Side-chain replacements in a minibinder against a DUF488 protein

The target was a DUF488 domain-containing protein from Halobacteria.

Target sequence: MADGTLADTYVAALQHDLADLPPEATLVGVVRKPAPWFSAAVDENVPELGPPADLLEAVRTAEDDLKMQGLCEEGAHNAAWDRVDFGERYRSHLEGSADAQAALEELTDRLADGESLALVCYENTEKKRCHRTILRGRLEESSSR

Starting minibinder: NNEDDFTIEELYELMVLQAEQLYDYTVDKLRKEPFSEEERRRLFEELIRKLIEAIRQFLEWLREYLRR

In silico complex, binder last:
Amino acid sequence: MADGTLADTYVAALQHDLADLPPEATLVGVVRKPAPWFSAAVDENVPELGPPADLLEAVRTAEDDLKMQGLCEEGAHNAAWDRVDFGERYRSHLEGSADAQAALEELTDRLADGESLALVCYENTEKKRCHRTILRGRLEESSSR
Amino acid sequence: NNEDDFTIEELYELMVLQAEQLYDYTVDKLRKEPFSEEERRRLFEELIRKLIEAIRQFLEWLREYLRR
Repeated sequence: MADGTLADTYVAALQHDLADLPPEATLVGVVRKPAPWFSAAVDENVPELGPPADLLEAVRTAEDDLKMQGLCEEGAHNAAWDRVDFGERYRSHLEGSADAQAALEELTDRLADGESLALVCYENTEKKRCHRTILRGRLEESSSR
Repeated sequence: NNEDDFTIEELYELMVLQAEQLYDYTVDKLRKEPFSEEERRRLFEELIRKLIEAIRQFLEWLREYLRR
């Protein structure tokens, strides 16, 4: 049985119907706190796969400090990511949270059953780092086993 | 309730992010392809309509927030 496809996008691309996604992909939001327009744009949201609240607070505080020091929006965002070890801390959340592990298993099973999924969050990853990239890689690893 | 967890500042920042992304997308599309004047106008009208919808959604949330 062939696995479903895994894609990712950001919510603004969905609102204009310009995301390059498989036509039947289920839109799975992966944000801690979905704004109303985010909720309206996706089929479901899995907050346990969003970054934990304390990590979001830490990266935001670092980003604000860096903007006060004169970094541009993109530079402050990406430098804050590095400053707080966001990638490592988000990976620890995925592996250490029972709710996150259950969600990962469920999504992996859906892919194995042939369902196509698209992960959705707020950031355009062309220029800004986002947890979505780490999550996609993690699901790809689970699906290749 | 996810809406109860948002501060006004958080939603404002998310709305600004969305508006910037819609603008950047429109500018990038105009840069990559030659468009007629009518096609360019249509793209800007789509951008404006999407921005108005984003504002409407934010204002609806704000109205519900203030009722509490």

All structures and binding changes described here were computed predictions, not laboratory measurements.

When it came to E13W, predicted binding stayed about where it was. On the binder's first helix, E13 had formed a salt bridge with target R60, whereas the tryptophan only grazed target R60 and K67. Some contacts around target Q15, H16 and W37 also dropped away. The salt bridge appeared dispensable, but the starting design remained the incumbent, the one to beat.

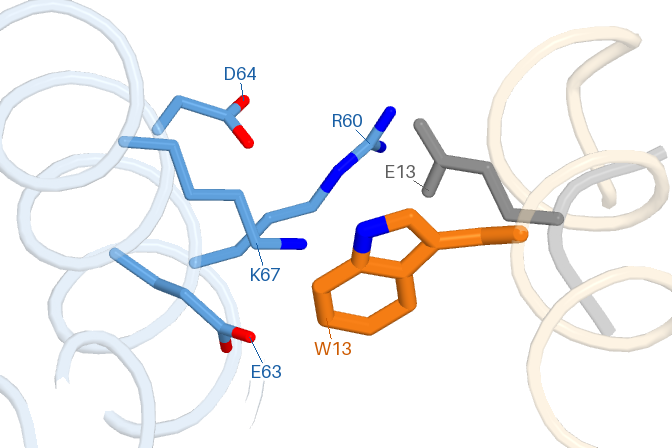
E13W, with the old side chain in gray, the new one in orange, and target R60, E63, D64 and K67 in blue. The close-ups each come from a single predicted structure, whose polar contacts are dashed; the text goes by what most predictions agree on, which may be fewer bonds.

The D5E variant was predicted to bind about as well as the incumbent and was not kept. This binder loop residue made a backbone hydrogen bond to target K33 both before and after, and such a bond should care little about a longer side chain.

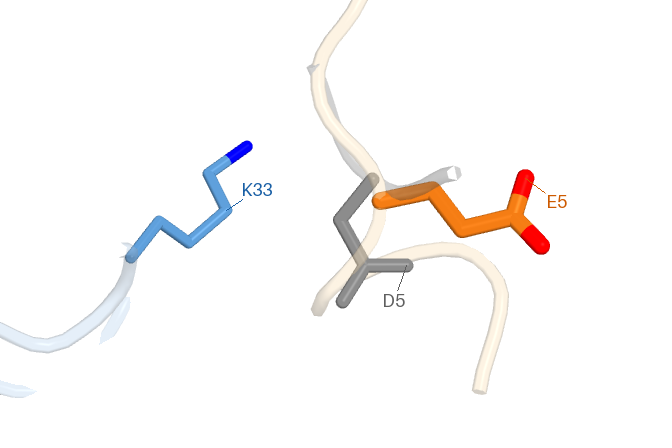
D5E beside target K33.

E46H rendered the binder neither stronger nor weaker in the predictions. On the second helix, the glutamate had only brushed target H16, and the histidine made similarly faint contact with target Q15 and H16. Binder Q57 came away from target W37 at no evident cost, and the incumbent stood.

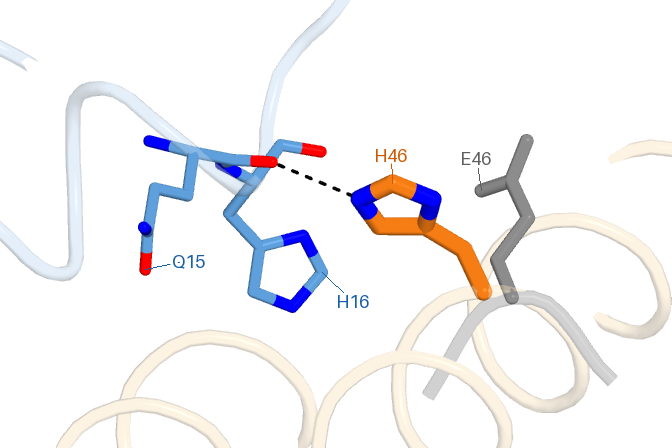
E46H near target Q15 and H16.

Introduced into the first helix, Q21V lowered the predicted affinity and was dropped. Binder Q21 had rested against target Y10 and A12 while hydrogen bonding to the backbone of target Y122. Valine is shorter and has no polar group to make that bond, a plausible cause, although the variant could not be placed reliably on the target.

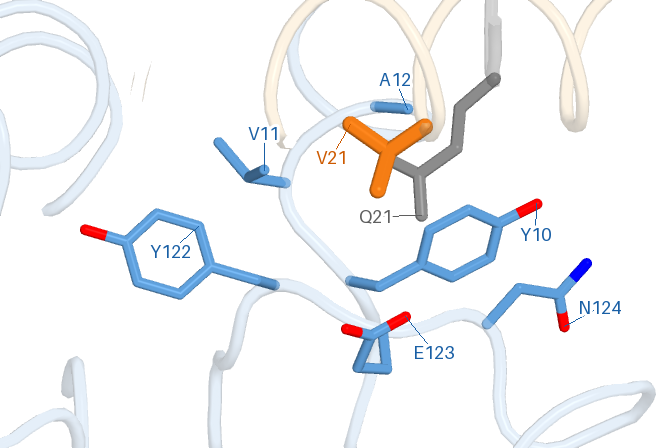
Q21V among target Y10, A12, Y122 and N124.

With E13Q/F58I, modelled binding hardly moved. Binder position 13 again gave up its salt bridge to target R60, while the isoleucine on the second helix reached target W37, where the phenylalanine had made no consistent contact. Among other shifts, binder E20 paired with target K128 but also approached the like-charged target E73. Gains and losses may have cancelled, and neither replacement was retained.

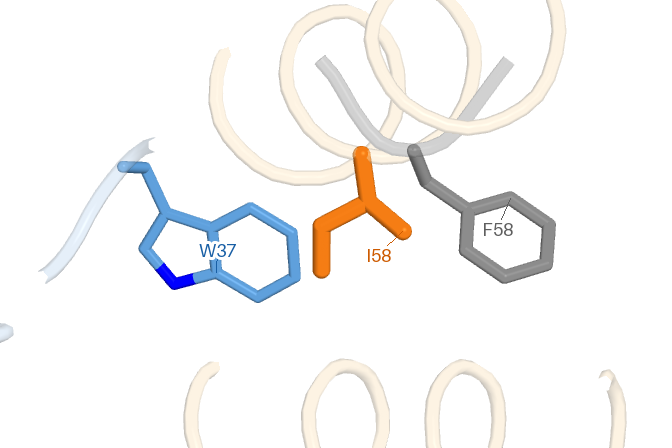
F58I next to target W37.

Here was the deal with K50R: it was predicted to bind far better, and it became the incumbent. On the second helix, the lysine had leaned on target Q15 and hydrogen bonded to its backbone. Arginine made both kinds of contact with target H16 instead, perhaps because its longer reach and broad guanidinium group suited that stretch of backbone.

The first helix adjusted too. Binder Q18 traded packing on target W37 for packing on target A12 and gained a hydrogen bond to target H16. Binder Q21 shifted from target A12 to N124, and binder Y25 left target H16.

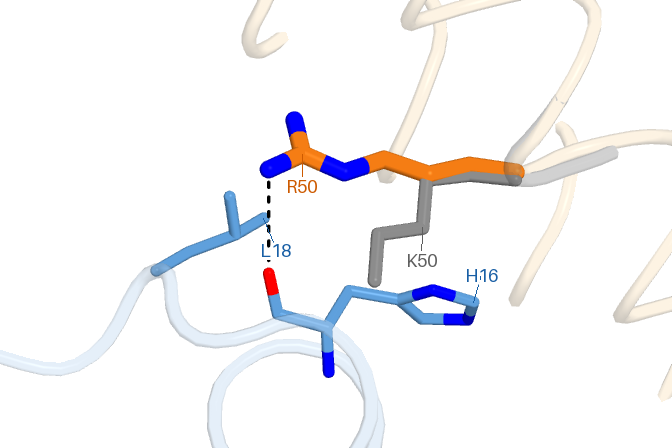
K50R with target H16 and L18, the old binder superimposed on the new pose.

E53T/W61N left the binder's computed affinity about the same, so the pair was set aside. Both sites lay on the second helix. Threonine touched target H16 as the glutamate had, while position 61 exchanged tryptophan's contact with target P36 for asparagine's with target W37. The separate effects could not be untangled.

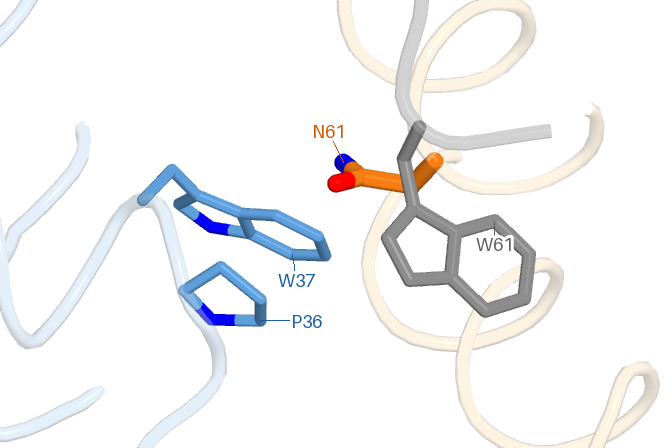
W61N beside target P36 and W37.

Introduced alone, W61M compromised the predicted affinity and was rejected. Methionine kept the contact with target P36 and added target W37, while binder E53 lost touch with target H16. An aromatic ring often sits well against proline, but these contacts did not clearly explain the decline.

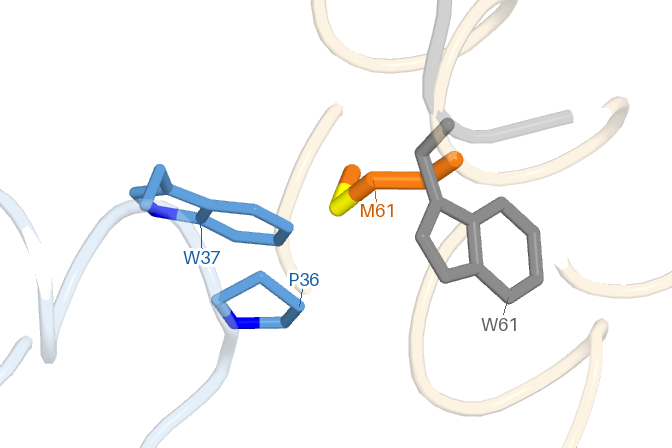
W61M with target P36 and W37.

As for L14F/L17K, predicted binding got far worse, and the incumbent held. On the first helix, binder L14 had nestled against target W37 and Y122, and binder L17 against target Y122 and E123. The variant had no dependable bound arrangement. A bulky ring may have crowded this aromatic patch, or a charged lysine may have covered it poorly, or both.

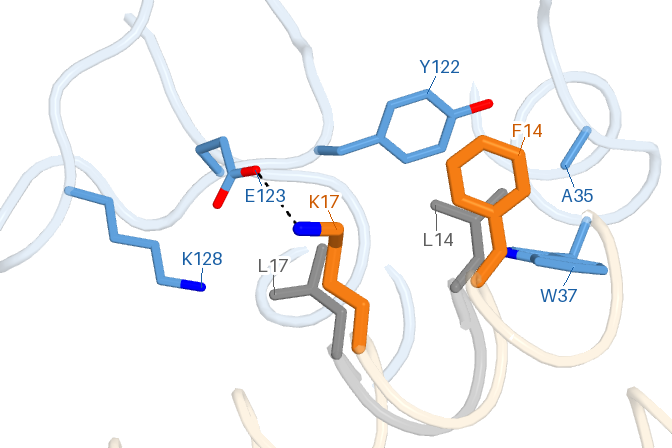
L14F/L17K near target W37, Y122, E123 and K128.

The F6S/R50V variant was expected to bind far worse and was discarded, with its position on the target uncertain. In the binder's loop, F6 had lain across target K33, P34 and A35, a surface that small, polar serine could hardly cover. Valine, for its part, could not reproduce arginine's hydrogen bond to the backbone of target H16. Either loss might have been responsible.

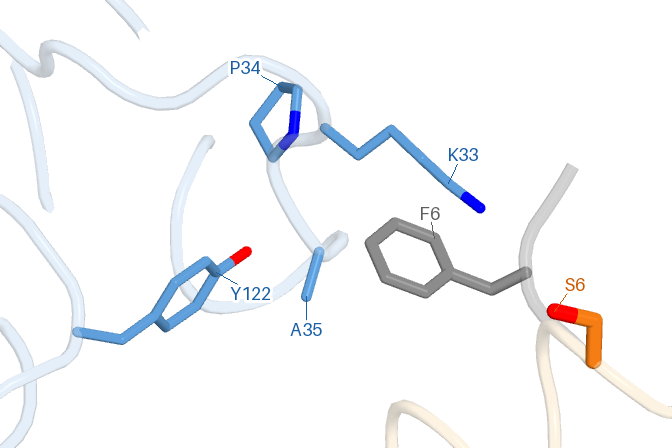
F6S with target K33, P34, A35 and Y122, the variant superimposed on the earlier design's pose.

Q57R made the binder neither more nor less potent in the predictions and was not carried forward. In the incumbent, this second-helix glutamine hydrogen bonded to target Q15 and lay against target W37. Arginine preserved only the packing, suggesting that the hydrogen bond was not essential.

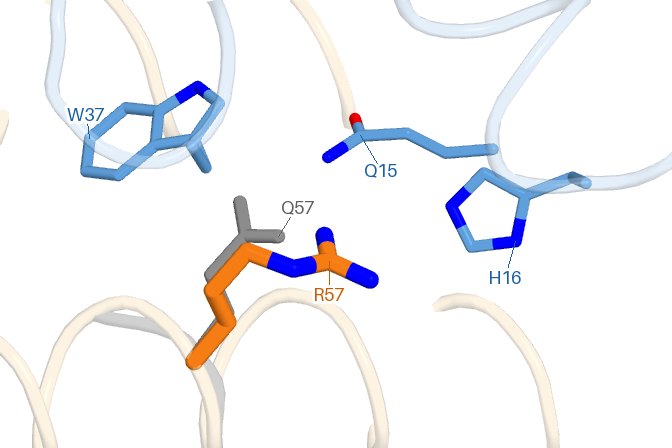
Q57R near target Q15, H16 and W37.

Placed together in the first helix, Q21F/D28N gave a much lower predicted affinity and no trustworthy pose, so both were dropped. Phenylalanine put a rigid ring where glutamine had fitted against target Y10 and N124 and bonded to the backbone of target Y122. Asparagine removed a charge that had paired with target K127 but also sat near the like-charged target E126. The Q21V result cast suspicion on position 21 without clearing position 28.

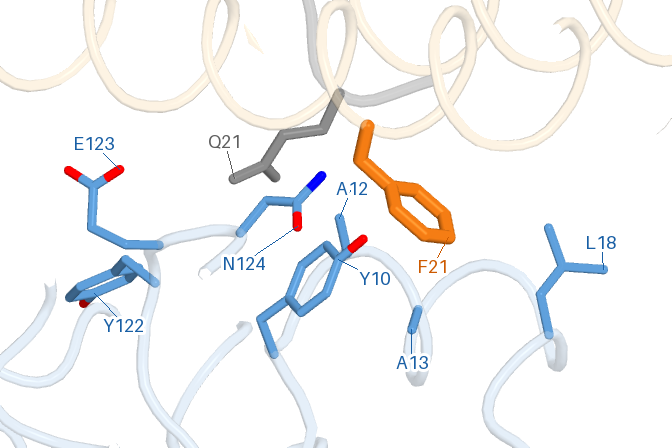
Q21F among target Y10, A12, Y122 and N124.

When it came to Q21M, modelled binding fell sharply, the pose was again unresolved, and the incumbent stayed. Methionine is flexible and close to glutamine in size but lacks its amide. Taken with the valine and phenylalanine variants, this suggested that the site needed the hydrogen bond to the backbone of target Y122, and that filling the space was not enough.

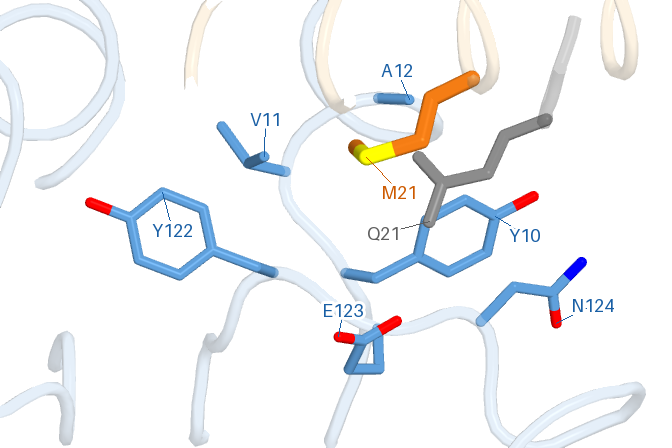
Q21M with target Y10, A12, Y122 and N124.

The E10Q/L11Y variant, also on the first helix, was predicted to bind far worse and was not kept. Binder position 10 went from a salt bridge with target K33 to a hydrogen bond, and tyrosine met target P36 where leucine had met target W37. Binder Q18 lost its contacts with target A12 and H16, and binder Q21 slid from target N124 back to A12. The missing charge or the added bulk could have unsettled the interface.

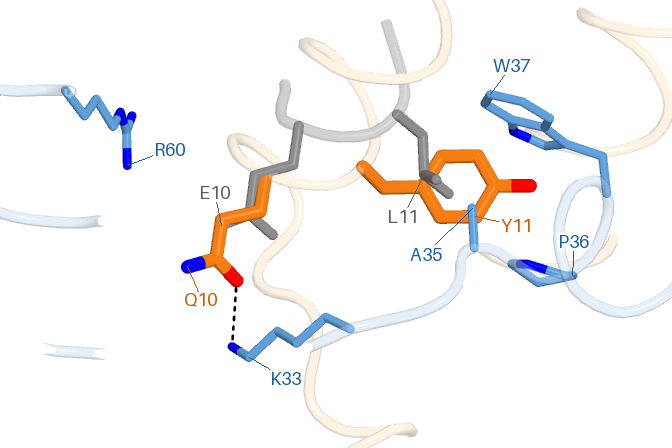
E10Q/L11Y beside target K33, A35, P36 and W37.

D28W rendered the binder far weaker in the predictions, leaving the incumbent in place. The aspartate had formed a salt bridge with target K127 despite the nearby target E126. A large, uncharged ring may have suited this charged loop badly, but without a credible pose, lost pairing could not be told apart from crowding.

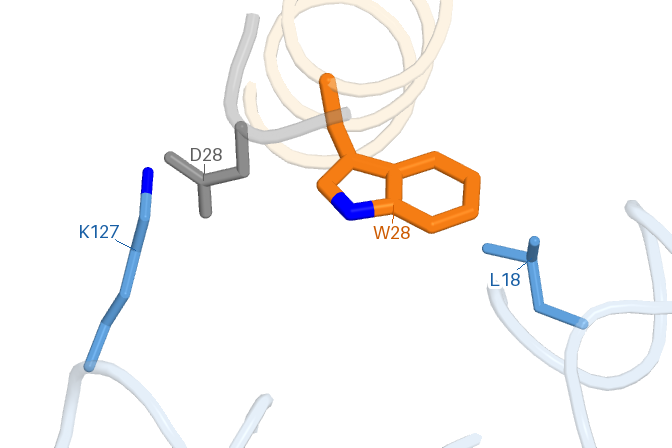
D28W near target L18 and K127.

Introduced into the second helix, W61I roughly conserved the computed affinity and was not adopted. Isoleucine touched target W37 as well as P36, the tryptophan's partner. Binder D4 and M15 picked up packing on target K33 and W37, respectively, while binder Q18, Q21 and E53 lost some. An aromatic ring was evidently optional here, though why isoleucine fared better than methionine was unclear.

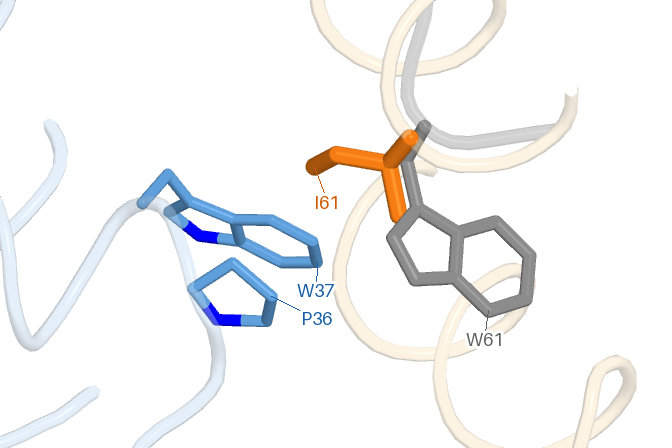
W61I next to target P36 and W37.

With R50H, predicted binding got worse, and arginine stayed. The shorter histidine rested on target Q15 without the hydrogen bond to the backbone of target H16, and the binder shifted. It gained packing on target A12, A35 and W37, but its losses included the bond from binder Q18 to target H16 and the salt bridge from binder D28 to target K127. Arginine thus seemed to help set the whole binder's position.

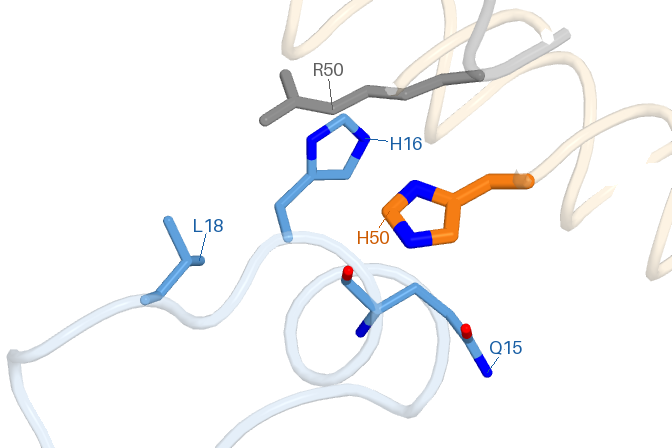
R50H with target Q15, H16 and L18.

Here was the deal with L11M/E20K: it was predicted to bind better, and both replacements joined K50R in the incumbent. On the first helix, methionine kept leucine's contact with target W37 and extended to target A35. Binder E20 had only skimmed target E73 and K128, whereas lysine formed a salt bridge with target E74. Binder Q18 lost its bond to target H16, and binder D24 came near the like-charged target E74. Better packing, better charge matching or both may have outweighed those costs.

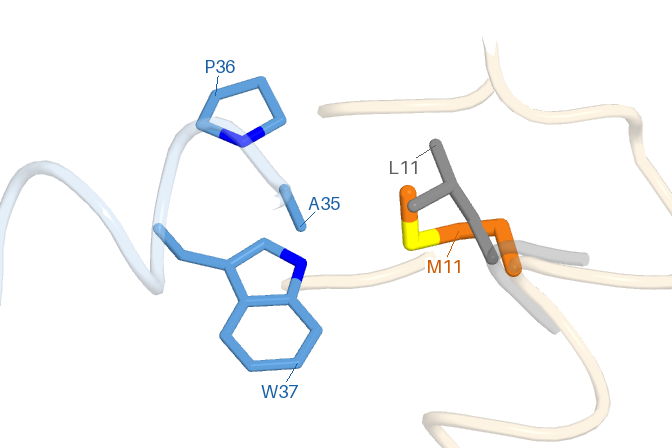
L11M beside target A35, P36 and W37.

E53A made the binder more potent in the predictions and was carried forward. The second-helix glutamate had pressed against target H16, which alanine scarcely reached, so no new contact accounted for the gain. Trimming the side chain may have eased crowding or spared a charge from partial burial. Threonine had brought no gain here, but it had kept that contact and had come with W61N.

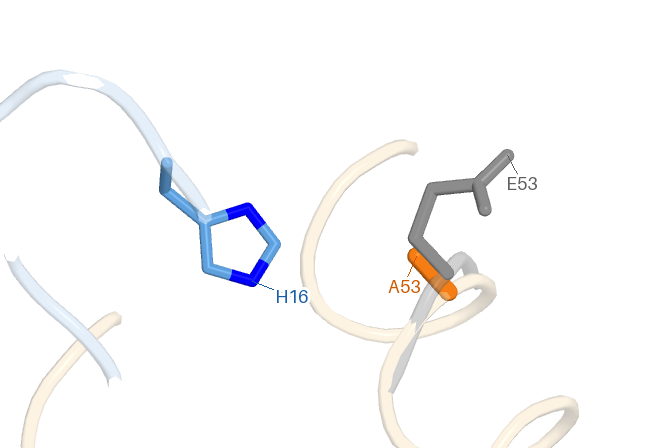
E53A next to target H16.

The best design overall carried L11M/E20K/R50 chemistry with a trimmed position 53, or in full, L11M/E20K/K50R/E53A. It was predicted to bind far better than the start, with a confidently modelled interface.

Final sequence: NNEDDFTIEEMYELMVLQAKQLYDYTVDKLRKEPFSEEERRRLFEELIRRLIAAIRQFLEWLREYLRR

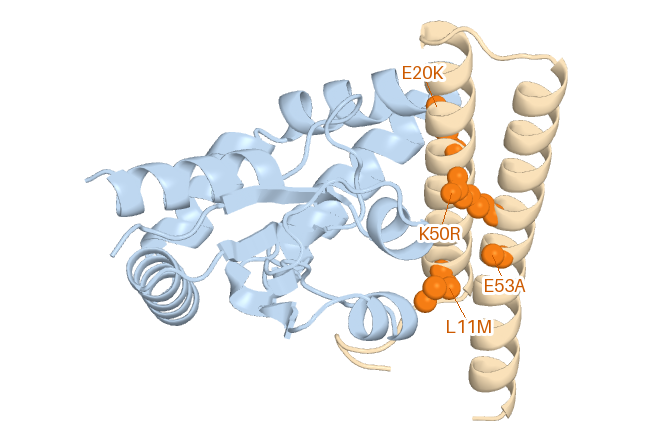
The final complex, with the target in pale blue, the binder in pale orange, and side chains that differ from the start as orange spheres.

For this target, the predictions most clearly favored polar side chains able to reach its backbone: glutamine at binder position 21 for target Y122, and arginine at binder position 50 for target H16. Every variant with a nonpolar residue at 21 fared worse, and neither lysine nor histidine matched arginine at 50. Nearby, at binder position 53, a small alanine was preferred to glutamate.

The predictions also favored designs with moderately sized hydrophobic residues, binder M11, L14 and L17, over the patch around target W37 and Y122, and with binder F6 along target K33 to A35. Complementary charges accompanied them, with binder E10 facing target K33 and binder K20 facing target E74. These preferences came from paired replacements, so each was less certain individually.

Binder positions 5, 13, 46 and 57 tolerated the replacements tried, and position 61 accepted isoleucine but not methionine. The predictions argued against tryptophan in place of binder D28 and, more tentatively, against aromatic bulk at binder positions 11 and 14 or a positive charge at 17.